# Shaping a nanobody against HUB1

HUB1 is a small ubiquitin-like modifier found in eukaryotes.

Target sequence: MIEVIVSDRLGKKIVVKCLEEDTVEDFKKMVSLQMGGSSYKKLVLQKGNSVLKDHITLEDYEIHNGTHLELYYS

Starting nanobody: QVQLQESGGGLVQAGGSLRLSCTTSGFTNGILYMSWFRQAPGEEREFVGRISIVSGSTRYADSVKGRFTISRDNAKNTFYLQMNSLKTEDTAVYYCAADVYSSSDPYWGQGTQVTVSS

A model of the two together, with the target as the first chain:
């Protein structure tokens, strides 16, 4: 298990418990669950300047314990 | 606040099959993963397998891959471990564990004994 920090444009931060083997898509489902259940499909996650693609794993993006991600809506 | 109870353990001959159950109750705070672990006397606890609640994806330890299958019954708050082609080295106390989004530590069941005789 790792903990990933997700911040939105309004400065709200959540800590999402996950596995490095999860895909970005599955991670978005976890984020949506923790943020009150809006559709995960509108979520856009960035690591630095990189927009994360749904089918790629967190490990492949080098997302580890304590990594910070930015959350936007499409 | 999540409570877990394993059941279905017992004595079985090598080559046999057994199905363990893990029933969840209490606080329904969004379980993310359900895992099975096992521990033989004098050994460290060993990962057996895990299911992601969000995706349904499963992962297994190499020692059980192809022989053990995790499944769930959402209507009964129950997770299963189907153990086929059992070997004497599968003898252990089997534990289920729940990882929830609101807690750093997993919730553990009390364990159920599985004994595989030759």
């Amino acid at each position: 298990m790792i903990e990933v920090i997700v911040s939105d444009r309004l400065g709200k931060k959540i800590v999402v418990k996950c596995l490095e083997e999860d895909t970005v898509e599955d991670f978005k489902k976890m984020v949506s669950l923790q943020m009150g259940g809006s559709s995960y499909k509108k979520l856009v996650l960035q690591k630095g300047n990189s927009v994360l693609k749904d089918h790629i794993t967190l490990e492949d993006y080098e997302i580890h314990n304590g990594t910070h991600l930015e959350l936007y809506y499409s | 606040q999540v409570q877990l109870q394993e059941s279905g353990g017992g004595l079985v001959q090598a080559g046999g099959s057994l199905r363990l159950s893990c029933t969840t109750s209490g606080f329904t705070n969004g379980i993310l993963y359900m895992s099975w672990f096992r521990q033989a006397p004098g050994e460290e606890r060993e990962f057996v397998g895990r299911i992601s609640i969000v995706s349904g994806s499963t992962r297994y330890a190499d020692s059980v891959k192809g022989r053990f299958t995790i499944s769930r019954d959402n209507a009964k708050n129950t997770f299963y471990l189907q153990m086929n082609s059992l070997k004497t080295e599968d003898t252990a106390v089997y534990y289920c564990a729940a990882d929830v989004y609101s807690s750093s530590d997993p919730y553990w069941g009390q364990g159920t004994q599985v004994t595989v005789s030759s």

The site on HUB1 combines strand residues Glu3, Lys17 and Cys18, loop residues Met1, Leu19, Glu21, Asp22 and Thr23, and helix residues Asp26, Lys29, Met30, Leu33 and Gln34. Numbering runs sequentially along each chain, without an antibody scheme.

Each design is made from, and compared with, the best so far, called the working design. However believable, the structures and binding effects here are computed, not measured.

## 1. S104R

What happens when S104R puts arginine in CDR3, where serine only grazes the target's Lys17?

Predicted affinity rises sharply, and this becomes the working design. Arg104 and Val100 both gain backbone hydrogen bonds to HUB1 Lys17. Val54 also settles against the target's Asp26, while Arg50 leaves its Leu19. Since the new bonds use the main chain, arginine probably helps by changing how CDR3 lies along the target strand.

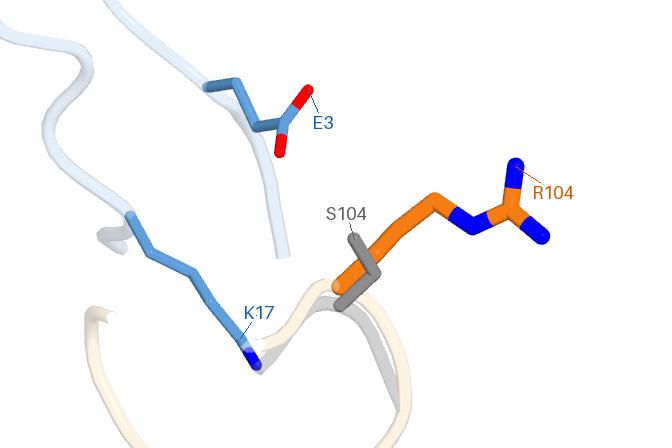
S104R beside HUB1 Glu3 and Lys17, with the old side chain gray, the new one orange and target residues blue. Throughout, dashed lines are the polar contacts of just the one model drawn; the text goes by what most predictions agree on, which may be fewer bonds.

## 2. S55G, R59G and R104K

Ser55 rests on HUB1 Asp26, Arg59 forms a salt bridge with its Glu21, and the Arg104 backbone bonds to its Lys17. How do S55G, R59G and R104K fare?

They come out far behind in the prediction, with no reliable binding pose. Lysine keeps the positive charge, but the glycines remove contacting side chains and may loosen CDR2. The individual effects cannot be separated.

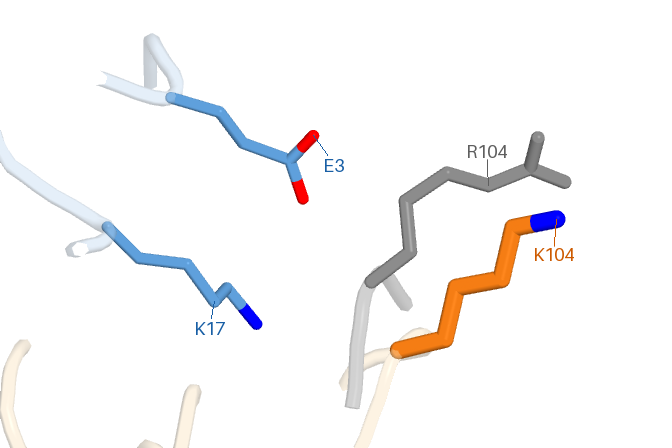
R104K with HUB1 Glu3 and Lys17.

## 3. V100T and Y101F

Val100 bonds through its backbone to HUB1 Lys17, and Tyr101 lies against HUB1 Gln34. What if V100T adds a hydroxyl while Y101F removes one?

The result is a poorer predicted binder. Both positions keep their contacts and Arg50 returns to the target's Leu19, but Arg104 loses its backbone bond to the target's Lys17. A shift in CDR3 may be responsible, though either substitution could cause it.

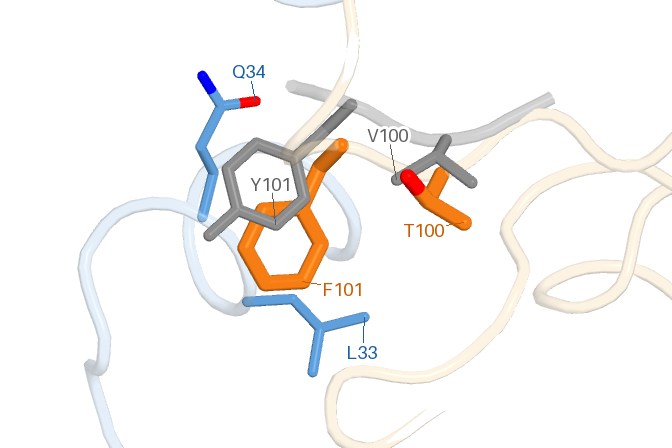
Y101F and V100T with HUB1 Leu33 and Gln34.

## 4. G30S, G56D and S57R

What comes of G30S, G56D and S57R, at positions with no consistent target contact?

The combination is predicted to boost binding and is carried forward. Arg57 forms a salt bridge with HUB1 Asp26, Ser30 brushes its Leu33, and Arg50 regains its Leu19, while Asp56 finds no steady partner. Pairing a long, positive side chain with the helix's acidic residue is a plausible reason, although S57R is not tested alone.

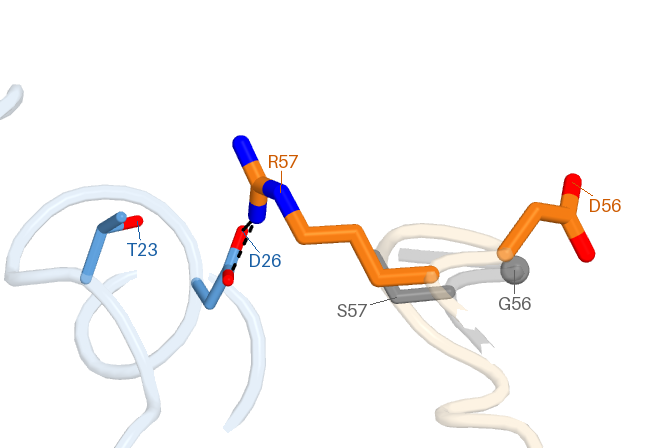
S57R and G56D with HUB1 Thr23 and Asp26.

## 5. R57L and R104D

Arg57 now pairs with HUB1 Asp26, and the Arg104 backbone bonds to HUB1 Lys17. What do R57L and R104D do?

Predicted affinity falls steeply, and no dependable complex emerges. Leucine cannot form a salt bridge, and aspartate brings negative charge toward a site already rich in acidic residues. Either or both could account for the loss.

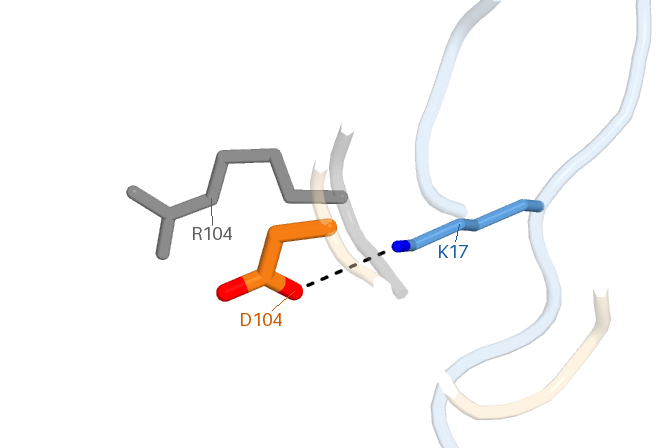
R104D with HUB1 Lys17.

## 6. L32D, R50N and S52T

Leu32 leans on HUB1 Lys17, Arg50 lies against its Leu19, and Ser52 just reaches its Met30. Where do L32D, R50N and S52T lead?

Together they are predicted to be very harmful, leaving the nanobody's placement uncertain. Leucine and the stem of arginine both offer hydrocarbon for packing, which short polar replacements probably cannot match. The part played by threonine cannot be read from this combination.

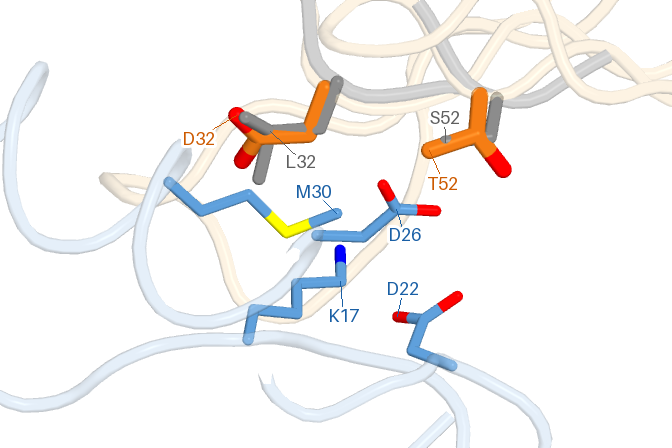
L32D and S52T with HUB1 Lys17, Asp22, Asp26 and Met30.

## 7. S103W

Ser103 makes a backbone hydrogen bond to the target's Lys17. How does the much larger side chain of S103W affect the design?

It is predicted to diminish binding, so serine stays. Trp103 keeps the backbone bond and adds no new contact. The contacts do not explain the decline, though a bulky ring with nothing to rest on may disturb the loop.

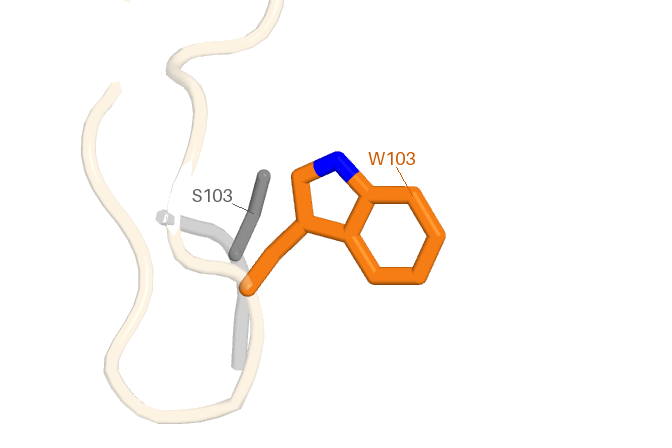
S103W, with no target residue near enough to be drawn.

## 8. M34I and Y101F

The nanobody's Met34 has no lasting target contact, while its Tyr101 sits against HUB1 Gln34. What follows from pairing M34I with Y101F?

This pair comes out ahead in the prediction and joins the working design. Phe101 still meets the target's Gln34, and Ile34 gains no steady contact, so the interface offers no clear explanation. Isoleucine might support CDR1 from within. Because design 3 also contains Y101F, the accompanying substitution or the intervening changes seem to matter.

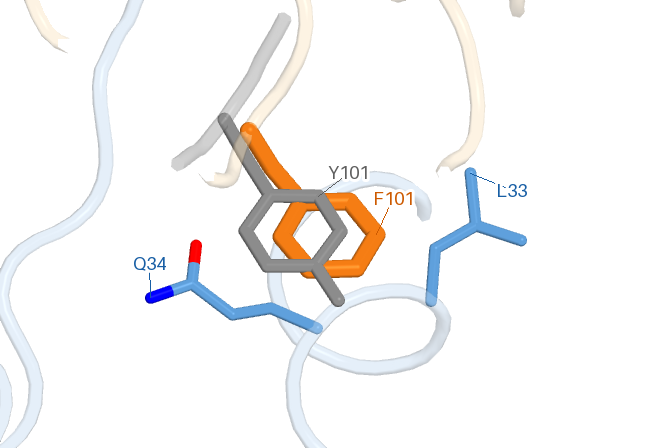
Y101F with HUB1 Leu33 and Gln34.

## 9. R50P

What is the effect of R50P, given that Arg50 lies against the target's Leu19?

Predicted affinity falls a long way. Pro50 touches HUB1 Met1 and Leu19, Phe47 reaches HUB1 Met1, and Arg57 gains packing with HUB1 Glu21 and a salt bridge to its Asp22. However, Leu32 leaves the target's Met30, Asp99 leaves its Met1, and Val100 loses the backbone bond to its Lys17. Proline lacks a backbone NH and may distort the nanobody's strand, shifting the interface in a way the new contacts cannot repay.

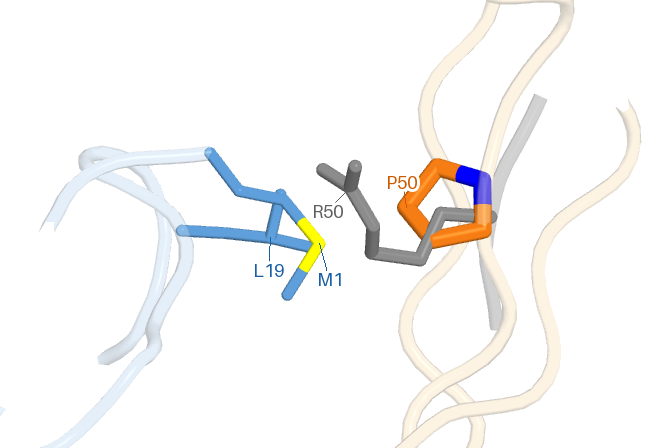
R50P with HUB1 Met1 and Leu19, the old binder laid onto the new pose.

## 10. S52L, R57Y and F101L

Ser52 skims HUB1 Met30, Arg57 pairs with its Asp26, and Phe101 rests on its Gln34. How does the design respond to S52L, R57Y and F101L?

It becomes a much poorer predicted binder. Leu52 packing and a Ser55 hydrogen bond now engage HUB1 Asp26, and Leu101 keeps HUB1 Gln34, but Tyr57 has no stable partner. Leu32 and Tyr33 both lose the target's Met30, and Val100 loses its bond to the target's Lys17. The missing salt bridge and hydrophobic packing probably outweigh the gains.

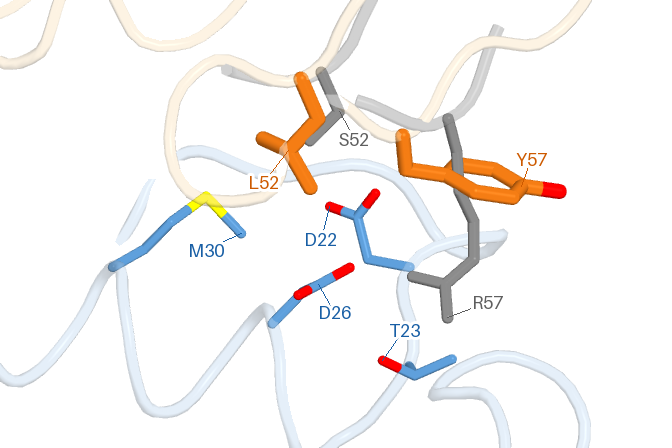
S52L and R57Y with HUB1 Asp22, Thr23, Asp26 and Met30.

## 11. D99P, V100I and F101Y

Asp99 touches HUB1 Met1 and Lys17, forming a salt bridge with the latter. The Val100 backbone bonds to that same lysine, and Phe101 meets HUB1 Gln34. What results from D99P, V100I and F101Y?

They are predicted to diminish binding greatly, and no trustworthy pose is found. Proline is the likeliest cause, since it removes the charge and constrains the loop, but the other substitutions may contribute.

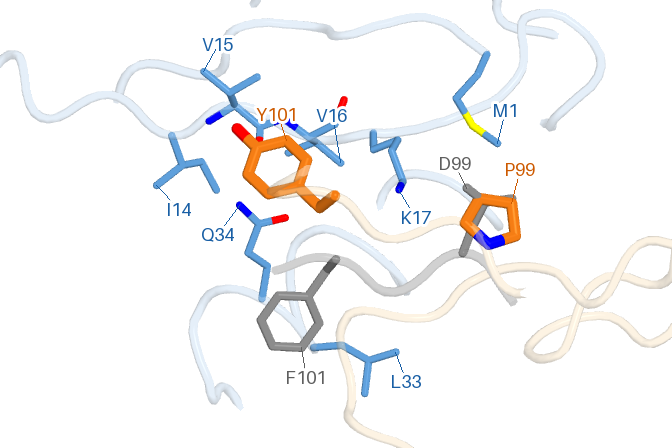
F101Y and D99P laid onto the earlier design's pose, with HUB1 residues including Met1, Lys17 and Gln34.

## 12. L32W and Y33N

Leu32 contacts HUB1 Met30. Tyr33 nestles among the target's Met1, Cys18, Leu19 and Met30, hydrogen bonding to its Asp22 and its Leu19 backbone. What if L32W enlarges one residue while Y33N shrinks the other?

The design lands far behind in the prediction, without a convincing pose. Asparagine probably cannot reproduce tyrosine's combination of broad ring and far-reaching hydroxyl, and tryptophan may crowd the neighbouring surface.

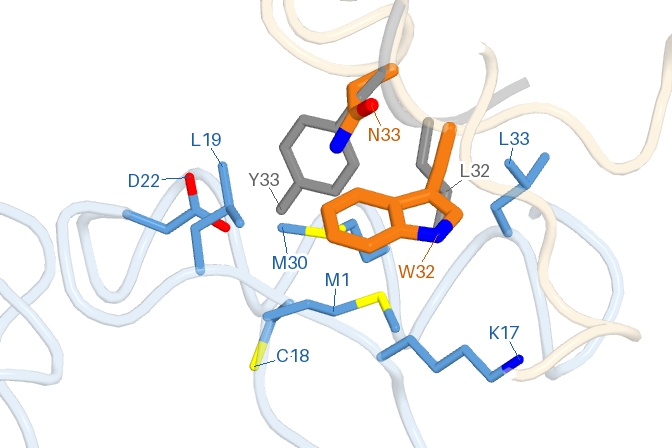
L32W and Y33N with HUB1 residues including Met1, Cys18, Leu19, Asp22 and Met30.

## 13. S103D and D105E

The Ser103 backbone bonds to HUB1 Lys17, which Asp105 touches only lightly. Do S103D and D105E make a difference?

They are predicted to be harmless but bring no advantage, so the working design stands. Asp103 retains the backbone bond, Glu105 has no steady contact, and Arg104 gains a salt bridge to HUB1 Glu3. That gain may be too small to matter, or offset by the extra negative charge.

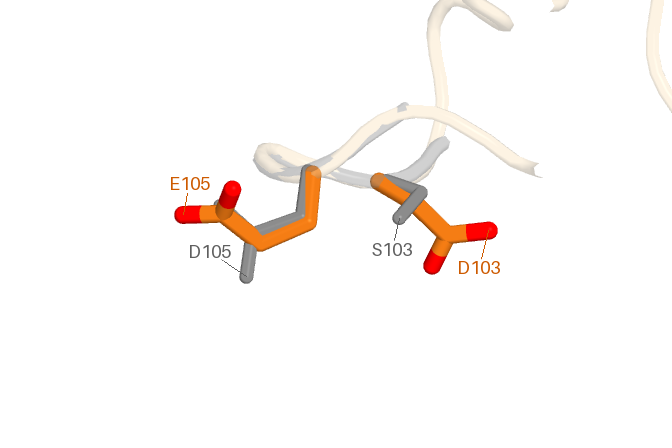
S103D and D105E, with no target residue close enough to be drawn.

## 14. S103A

What happens when S103A removes the hydroxyl from Ser103, whose backbone bonds to the target's Lys17?

Predicted affinity holds about level, and serine is retained. Ala103 makes the same bond. The position appears to work through its main chain, accepting small side chains more readily than bulky tryptophan.

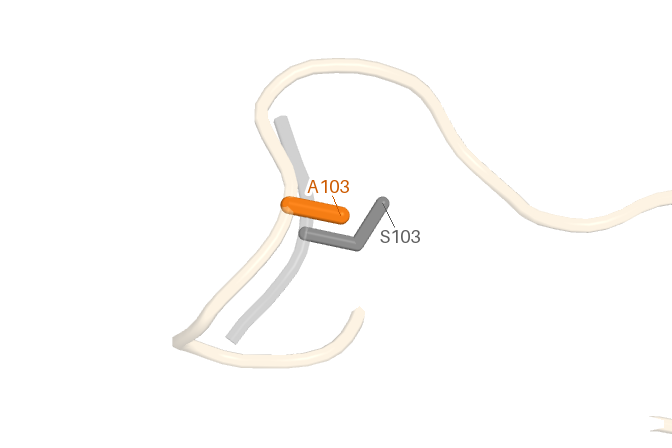
S103A, with no target residue within drawing range.

## 15. S52T

Ser52 makes only glancing contact with HUB1 Met30. What does S52T do on its own?

It is predicted to be helpful and enters the working design. Thr52 lightly touches the target's Asp22, Asp26 and Met30, while Ser55 gains a hydrogen bond to that Asp26. The added methyl may fill a small gap and settle CDR2. This suggests that the loss in design 6 stems from L32D, R50N or both.

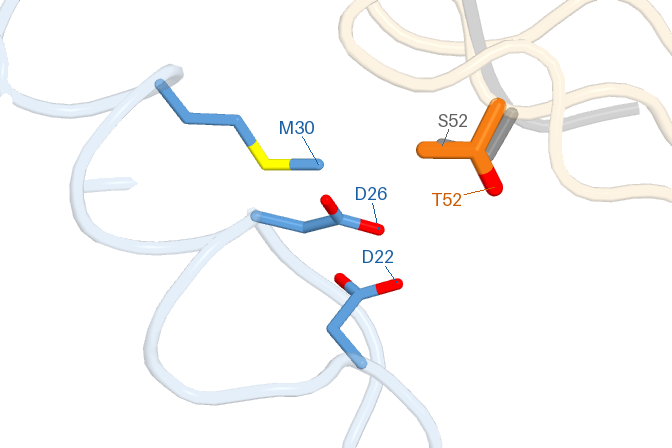
S52T with HUB1 Asp22, Asp26 and Met30.

## 16. Y33V, S55L and S103D

Tyr33 lies among HUB1 Met1, Cys18, Leu19, Asp22 and Met30, with its hydrogen bonds intact. Ser55 bonds to HUB1 Asp26, and the Ser103 backbone to HUB1 Lys17. How do Y33V, S55L and S103D compare?

Predicted affinity falls heavily, and the nanobody has no well-defined placement. Since S103D is tolerated in design 13, the likelier causes are the loss of the Tyr33 ring and of the hydroxyls at positions 33 and 55.

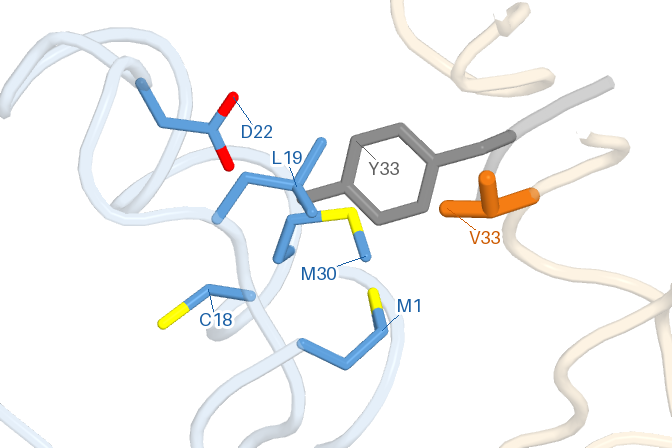
Y33V with HUB1 Met1, Cys18, Leu19, Asp22 and Met30.

## Which design leads overall?

Design 15 is the best, a far better predicted binder than the start, with a confidently modelled interface. It carries G30S, M34I, S52T, G56D, S57R, Y101F and S104R.

Final sequence: QVQLQESGGGLVQAGGSLRLSCTTSGFTNSILYISWFRQAPGEEREFVGRITIVSDRTRYADSVKGRFTISRDNAKNTFYLQMNSLKTEDTAVYYCAADVFSSRDPYWGQGTQVTVSS

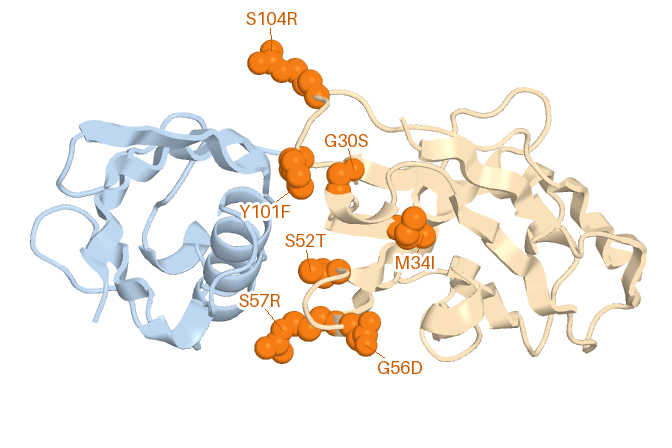
The final complex, with HUB1 pale blue, the nanobody pale orange and side chains that differ from the start as orange spheres.

## What does HUB1 want from a binder?

In CDR1, the predictions favor Tyr33, which covers the hydrophobic patch around HUB1 Leu19 and Met30 while supplying hydrogen bonds, with nonpolar Leu32 beside it.

In CDR2, they favor positive and hydroxyl-bearing side chains facing the target's acids: Arg50 and Arg59 for HUB1 Glu21, and Arg57 and Ser55 for HUB1 Asp26. A compact threonine suits position 52.

In CDR3, they favor backbone bonds from positions 100, 103 and 104 to HUB1 Lys17, with acidic Asp99 pairing with that lysine. Arg104 reaches the target's Glu3, and aromatic Phe101 rests on its Gln34.

The predictions argue directly against proline at position 50 and tryptophan at 103. Less certainly, because those substitutions come in groups, they discourage shrinking Tyr33, removing the CDR2 arginines, placing proline at 99, or adding negative charge at 32 or 104.